# A minibinder against the helical face of AlpA

The binder covered a patch of the bacterial prophage CP4-57 regulatory protein AlpA where a helix exposes tyrosine and leucine among polar side chains, beside a small region of strand and loop. The 83-residue minibinder met this surface with its first two helices.

Target sequence: MSKVTSATGRHTSNTNAGTHTIARLPTAQAESGYSRSTIYLRMSQGLWTQQIRLGPRCIGWPASEISALNAARIAGKTDEEIRALVVKLEAARKSAA

Starting binder: SNYLPDSEAQALVDKSVELHMKALLAAIDDGGGDVDEYAKELRDAIVDLLRSKKVSDKAVQEFVRRAIEFDRRVAAARKAANQ

The two are predicted to dock like this:
Amino acid sequence: MSKVTSATGRHTSNTNAGTHTIARLPTAQAESGYSRSTIYLRMSQGLWTQQIRLGPRCIGWPASEISALNAARIAGKTDEEIRALVVKLEAARKSAA
Amino acid sequence: SNYLPDSEAQALVDKSVELHMKALLAAIDDGGGDVDEYAKELRDAIVDLLRSKKVSDKAVQEFVRRAIEFDRRVAAARKAANQ
Repeated sequence: MSKVTSATGRHTSNTNAGTHTIARLPTAQAESGYSRSTIYLRMSQGLWTQQIRLGPRCIGWPASEISALNAARIAGKTDEEIRALVVKLEAARKSAA
Repeated sequence: SNYLPDSEAQALVDKSVELHMKALLAAIDDGGGDVDEYAKELRDAIVDLLRSKKVSDKAVQEFVRRAIEFDRRVAAARKAANQ
């Protein structure tokens, strides 16, 4: 969708989350260290944000959300704290303009 | 090593079956891959989780039996929908 990644000043666009704005499943696995099964399991537990549908058979997660979820796990956050973070991250999607 | 009391293990097994069902249905809705292969991967991941929480082998086998039963019902429903 966005081609602003080819522009020099990409820091001001809606892609201000580094080199990857939306991570596809293989990248989400690599960034989190989780198998695909673990990602879907954590989604069912409310411990991972729901996927964004990019098109037919094409889903992903904002890279910033993966980073936030990683940081929470590294910091030893409880499952309840992570569930609250997931709610907050999903709500922030609606205001990402 | 010691195992969880039977009542706590049963609660985790019940919850794990629920989580398995939710995760599998989400993956099917996303349209990705071989559903039977994915169902097996989910079962294996949950077995690992249960063992990490010191759930006994007997209770883990109960989870596996119930999860496989659900997976068979999903497979049958998908076959009927292709009629």

All structures and effects described here were computed by a model that predicts the complex and assesses its interface, and none was measured. Each mutant was made from, and compared with, the working design, meaning the best binder up to that point.

## Contacts along the target helix

The mutation p.Glu41Thr replaced a helix 2 glutamate that formed a salt bridge with target Arg36 and a hydrogen bond with target Ser37. Predicted affinity fell sharply. The mutant could not be placed reliably, and threonine was probably unable to supply the reach or charge of glutamate.

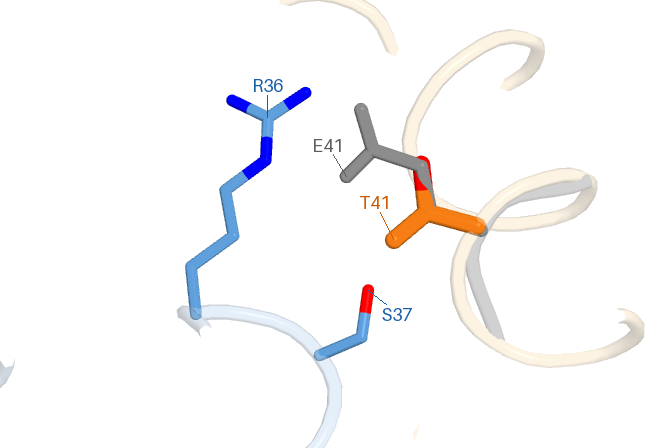
The p.Glu41Thr mutant overlaid on the earlier pose, with the old side chain gray, the new one orange, and target Arg36 and Ser37 blue. Each close-up shows one of several predicted models, with close polar atoms joined by dashes; the discussion ignores those that don't recur across predictions.

In helix 1, p.Leu19Tyr changed a leucine that lay against target Ser44 and Gln45, with a backbone hydrogen bond to the serine. This mutant ranked far worse. Its position on AlpA was uncertain, though the ring may have been too bulky for the site.

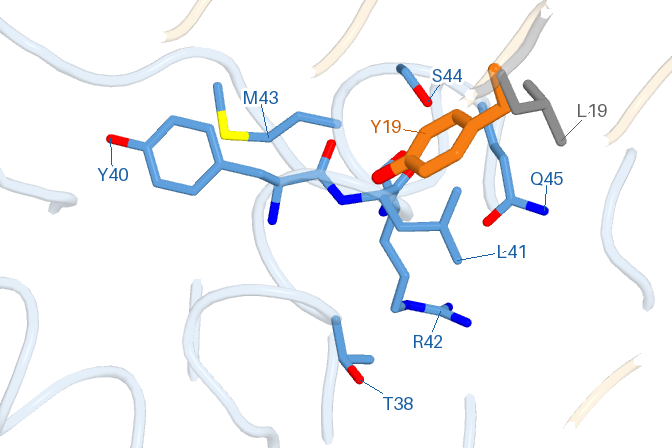
The p.Leu19Tyr mutant overlaid on the earlier pose near target Leu41, Ser44 and Gln45.

With p.Leu19Thr, the same leucine beside target Ser44 and Gln45 became small and polar. Predicted binding was weaker, and again no dependable arrangement emerged. Together, the two substitutions suggested a preference for a medium-sized aliphatic side chain.

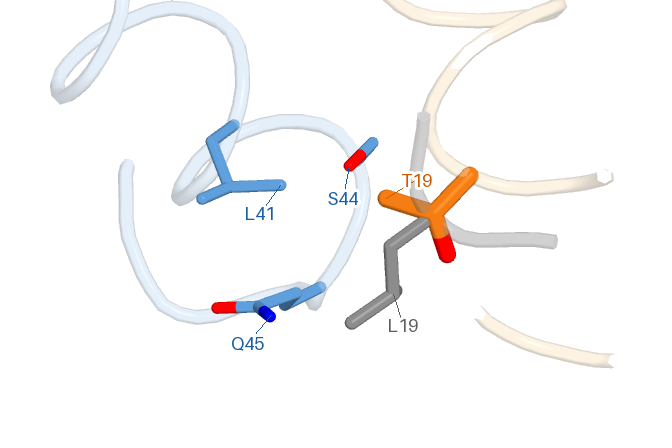
The p.Leu19Thr site with target Leu41, Ser44 and Gln45.

The mutation p.Tyr38Phe removed the hydroxyl from a helix 2 ring resting on target Arg36. Predicted affinity rose greatly, and this mutant became the working design. The phenylalanine contacted target Ser37 and Tyr40 as well as Arg36. Without a hydroxyl needing water or a hydrogen-bond partner, the ring could probably settle more fully against the helix.

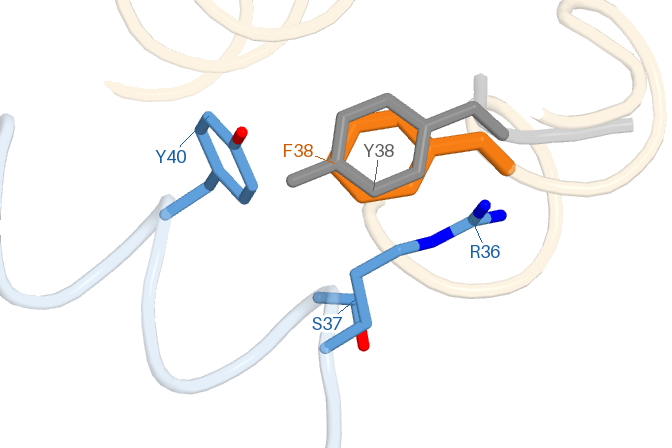
The p.Tyr38Phe site with target Arg36, Ser37 and Tyr40.

## Around target Tyr40, Leu41 and Ser37

In p.Ala26Ile, a helix 1 alanine touching target Tyr40 gave way to a β-branched residue. The mutant ranked much worse. Isoleucine still touched that tyrosine, but binder Leu42 lost its contact with target Leu41, so bulk close to the backbone may have shifted the binder's seating.

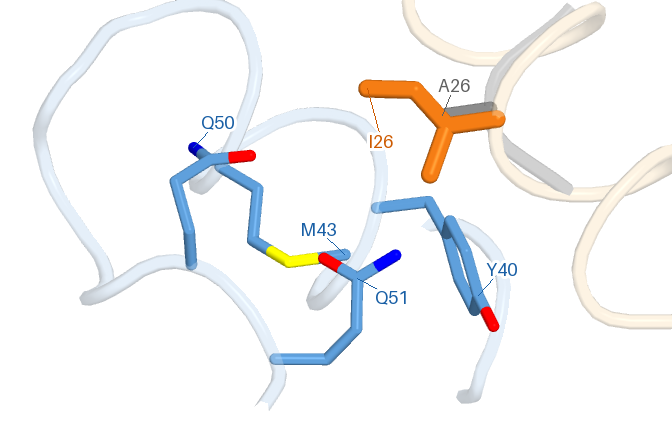
The p.Ala26Ile site with target Tyr40, Met43, Gln50 and Gln51.

On helix 2, p.Ala45Leu enlarged an alanine that only grazed target Ser37 and Thr38. Predicted binding was stronger, and the mutation joined the working design. Leucine lay against both residues and reached target Leu41, apparently filling space that alanine had left open.

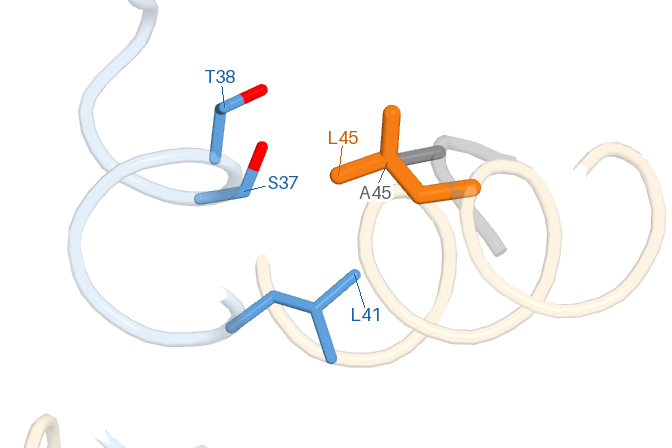
The p.Ala45Leu site with target Ser37, Thr38 and Leu41.

The mutation p.Ala26Gln put a long polar side chain in place of the alanine on target Tyr40. It was predicted to be harmless, with no clear gain, and alanine stayed. Glutamine contacted target Tyr40 and Gln51. Flexible and unbranched near the backbone, it could presumably adapt where isoleucine could not.

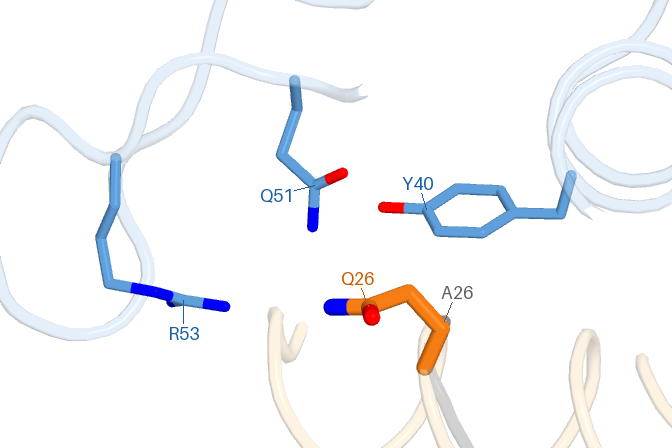
The p.Ala26Gln site with target Tyr40, Gln51 and Arg53.

Next, p.Glu41Ile replaced the helix 2 glutamate, which in this working design merely brushed target Ser37. Predicted affinity decreased steeply, and the model found no convincing placement. So faint a contact did not explain the loss, although attraction to nearby target Arg36 may still have mattered.

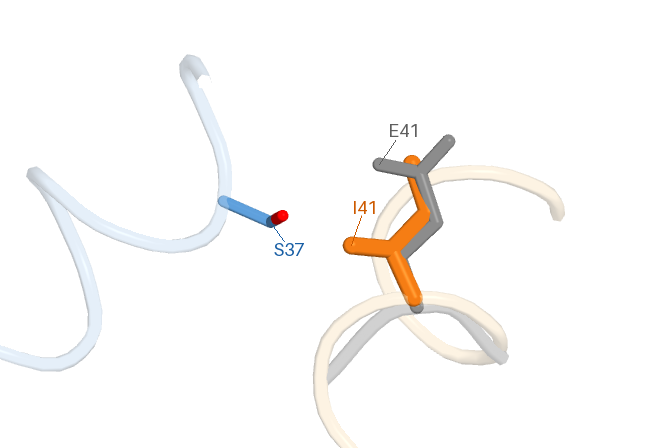
The p.Glu41Ile mutant overlaid on the earlier pose beside target Ser37.

The mutation p.Leu45Ser shortened the side chain covering target Ser37, Thr38 and Leu41. This mutant ranked worse. Serine scarcely reached those residues, much as alanine had fallen short, supporting the idea that the site rewarded nonpolar bulk.

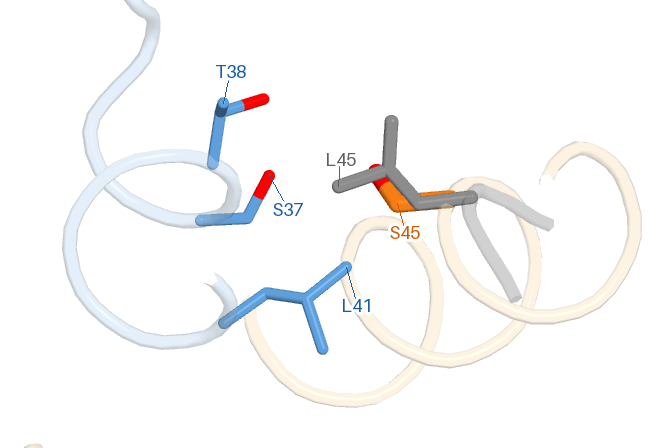
The p.Leu45Ser site with target Ser37, Thr38 and Leu41.

## The strand edge and the neighbouring helix

In helix 1, p.Asp30Asn neutralised an aspartate that hydrogen-bonded to target Tyr40 and Gln51, lay against both and Ile59, and formed a salt bridge with target Arg53. Predicted affinity fell. Asparagine kept only the Tyr40 hydrogen bond and the Ile59 contact. Elsewhere, a backbone hydrogen bond appeared between binder Ala26 and target Gln51, while one between binder Gly31 and target Arg36 disappeared. Since the two side chains are similar in size, the carboxylate was probably what mattered.

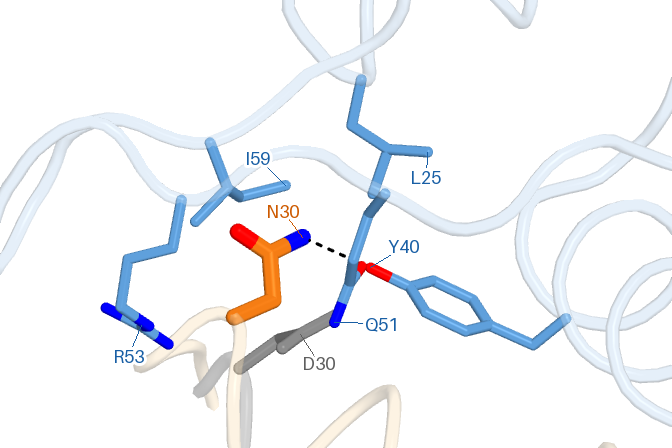
The p.Asp30Asn site with target Tyr40, Gln51, Arg53 and Ile59.

The mutation p.Ala23Glu added length and charge to a helix 1 alanine sitting against target Tyr40. It was predicted to be very harmful. The complex could not be modelled with confidence, perhaps because this close approach left no room for a hydrated carboxylate.

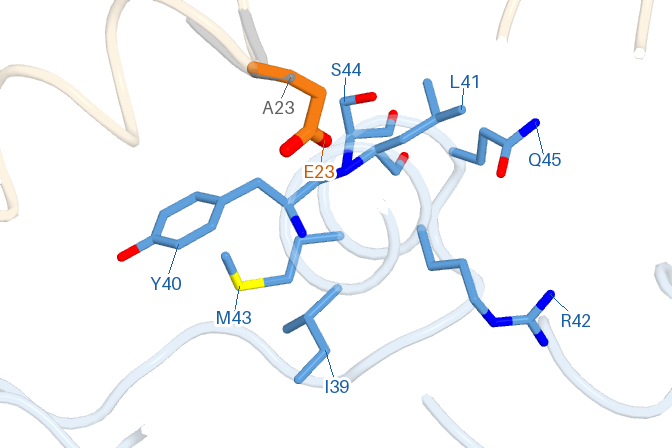
The p.Ala23Glu mutant overlaid on the earlier pose near target Tyr40, Leu41 and Ser44.

With p.Glu41Leu, the glutamate lightly touching target Ser37 became a hydrophobic residue well suited to helices. Predicted binding was far weaker, with no trustworthy binding geometry. Leucine thus fared like threonine and isoleucine, which pointed to loss of the acidic group more than to β-branching.

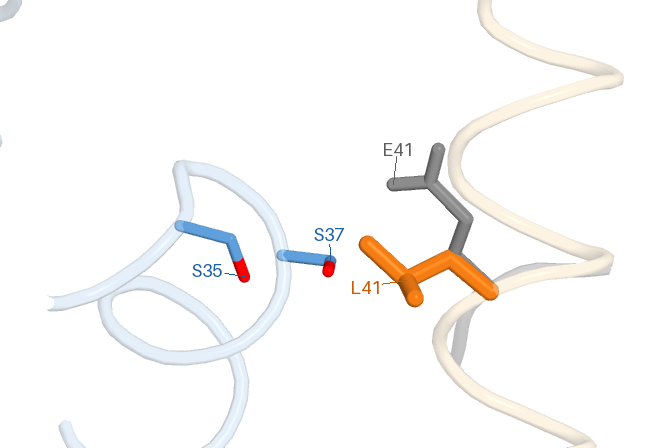
The p.Glu41Leu mutant overlaid on the earlier pose near target Ser35 and Ser37.

The mutant p.Asp30Gln/p.Phe38Leu/p.Leu42Ile changed the aspartate bonded to target Tyr40, Gln51 and Arg53, the ring on target Arg36, Ser37 and Tyr40, and a helix 2 leucine on target Leu41. It ranked far worse. Binder Gln30 kept the packing without the polar bonds, Leu38 lost target Ser37, and Ile42 touched that serine instead of target Leu41. Target Arg36 gained a salt bridge to binder Glu37 but lost backbone hydrogen bonds with binder Gly31 and Gly32, and binder Ala26 left target Tyr40. The missing bonds plausibly contributed, but no single mutation could be blamed.

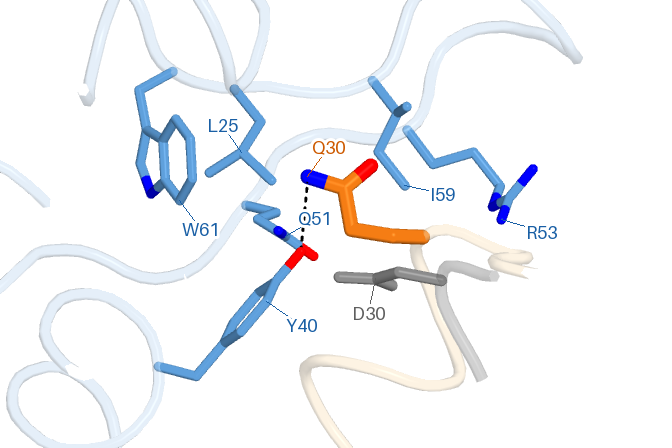
The p.Asp30Gln site with target Tyr40, Gln51, Arg53 and Ile59.

Within helix 1, p.Ala23Ile/p.Asp29Trp/p.Asp30His replaced the alanine on target Tyr40, an aspartate just reaching target Arg53, and the aspartate salt-bridged to that arginine. Predicted affinity decreased greatly, and the binder's placement was unresolved. Crowding and lost negative charge were both possible causes.

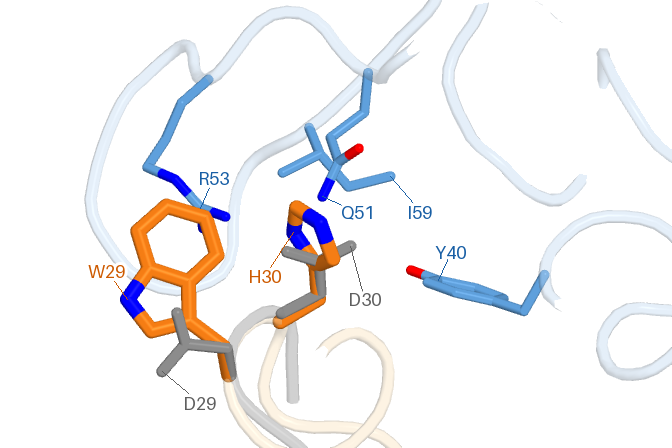
The p.Asp29Trp and p.Asp30His sites overlaid on the earlier pose near target Tyr40, Gln51, Arg53 and Ile59.

On its own, p.Asp29Asn removed the charge from the aspartate at the fringe of target Arg53. The ranking was essentially unchanged, and the mutation was not kept. Asparagine made the same marginal contact, suggesting that charge mattered less here than at binder position 30.

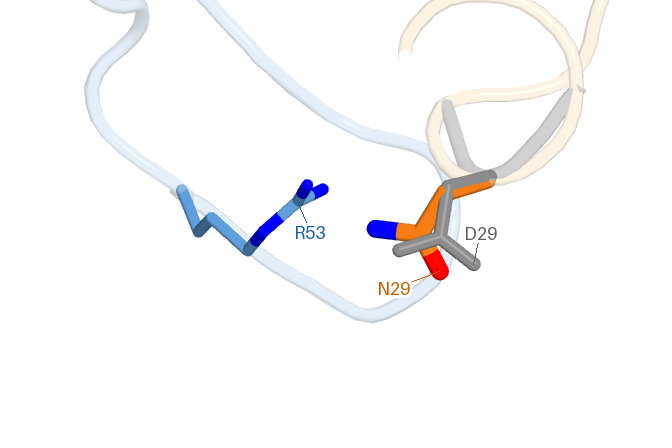
The p.Asp29Asn site with target Arg53.

## Across both binder helices

The mutant p.Ala26Gln/p.Ala27Tyr/p.Leu49Glu altered two helix 1 alanines on target Tyr40 and a helix 2 leucine that skimmed target Gln45. Predicted affinity increased, and all three mutations entered the working design. Binder Gln26 stayed on target Tyr40, while binder Tyr27 lay against target Tyr40 and Arg36 and hydrogen-bonded to the arginine. Binder Glu49 had only faint contact with target Leu41 and Gln45.

Binder Glu41 also regained its salt bridge to target Arg36, although backbone hydrogen bonds were lost from binder Leu19 to target Ser44 and from binder Gly31 and Gly32 to target Arg36. The new tyrosine offered a plausible explanation, but its effect was not isolated.

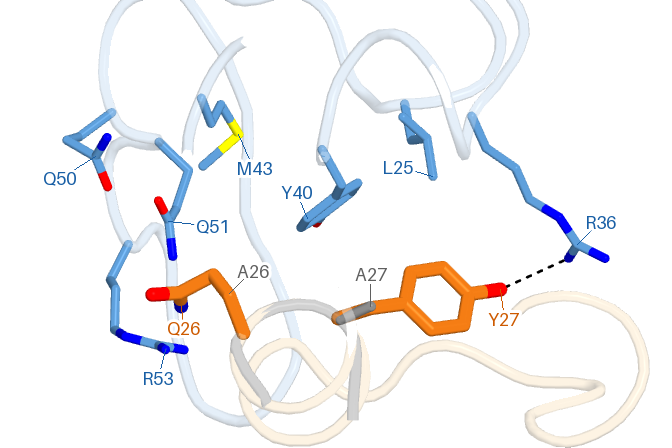
The p.Ala26Gln and p.Ala27Tyr sites with target Arg36, Tyr40 and Gln51.

In p.Asp34Gly/p.Glu41Leu/p.Ile46Gln, the residues replaced were a loop aspartate grazing target Arg36, the glutamate paired with that arginine, and a helix 2 isoleucine on target Leu41. Predicted binding was much weaker. In the binder, Gly34 had no consistent contact, Leu41 hardly met target Ser37, and Gln46 remained on target Leu41. Binder Gln26 gained a hydrogen bond to target Gln50, while binder Asp30 lost its packing against target Gln51. The result fitted the earlier losses at position 41, though the other mutations may have contributed.

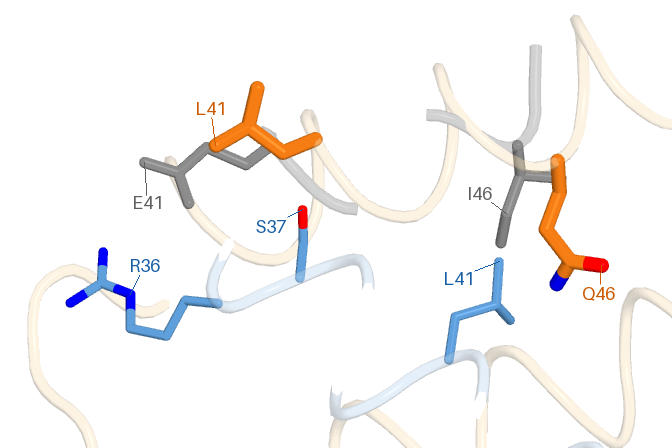
The p.Glu41Leu and p.Ile46Gln sites with target Arg36, Ser37 and Leu41.

The mutant p.Asp30Met/p.Phe38Gln/p.Glu41Thr exchanged the acids paired with target Arg53 and Arg36, along with the ring on target Arg36, Ser37 and Tyr40. It ranked far worse and gave no reliable complex. Losing both salt bridges and the aromatic packing was a likely cause, but their shares could not be separated.

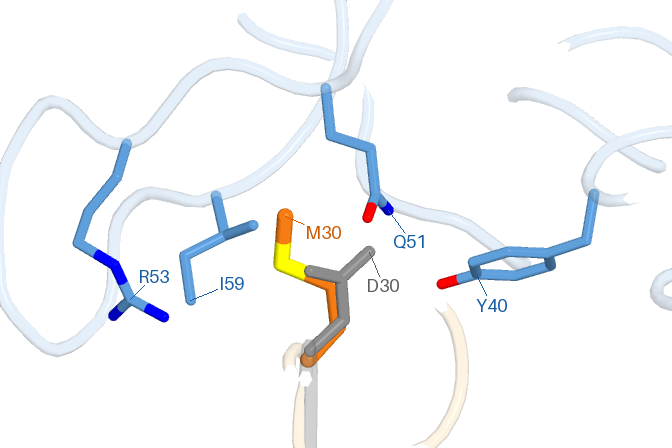
The p.Asp30Met site overlaid on the earlier pose near target Tyr40, Gln51, Arg53 and Ile59.

## The whole interface

The best design carried p.Ala26Gln/p.Ala27Tyr/p.Tyr38Phe/p.Ala45Leu/p.Leu49Glu. It ranked far better than the starting binder, and its interface was predicted with confidence.

Best binder: SNYLPDSEAQALVDKSVELHMKALLQYIDDGGGDVDEFAKELRDLIVDELRSKKVSDKAVQEFVRRAIEFDRRVAAARKAANQ

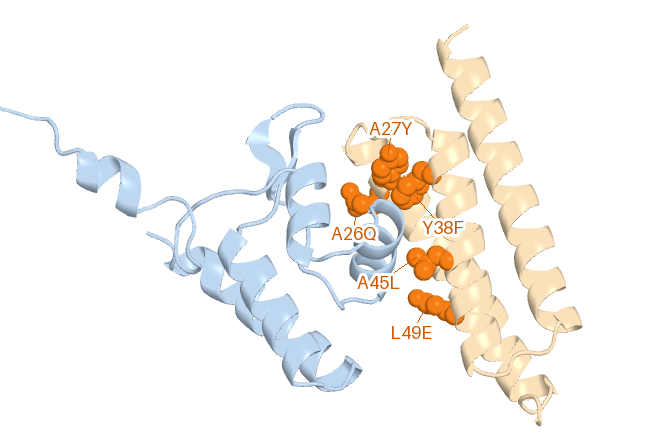
The final complex, with AlpA pale blue, the binder pale orange and side chains that differ from the start as orange spheres.

The predictions favored a binder that covered the target helix with nonpolar side chains and offered acids to the flanking arginines. Binder Phe38 over target Arg36, Ser37 and Tyr40, and binder Leu45 over target Ser37, Thr38 and Leu41, each helped as single mutations. Binder Asp30, facing target Arg53, and binder Glu41, facing target Arg36, outranked every replacement tried. Binder Tyr27 was favored in combination with Gln26 and Glu49, while position 29 tolerated a neutral amide.

On helix 1, the predictions also favored leucine at 19, alanine at 23, and alanine or glutamine at 26. They argued against tyrosine or threonine at binder position 19, glutamate at 23, isoleucine at 26, a ring hydroxyl at 38, a small side chain at 45, and removal of the negative charge at 30 or 41.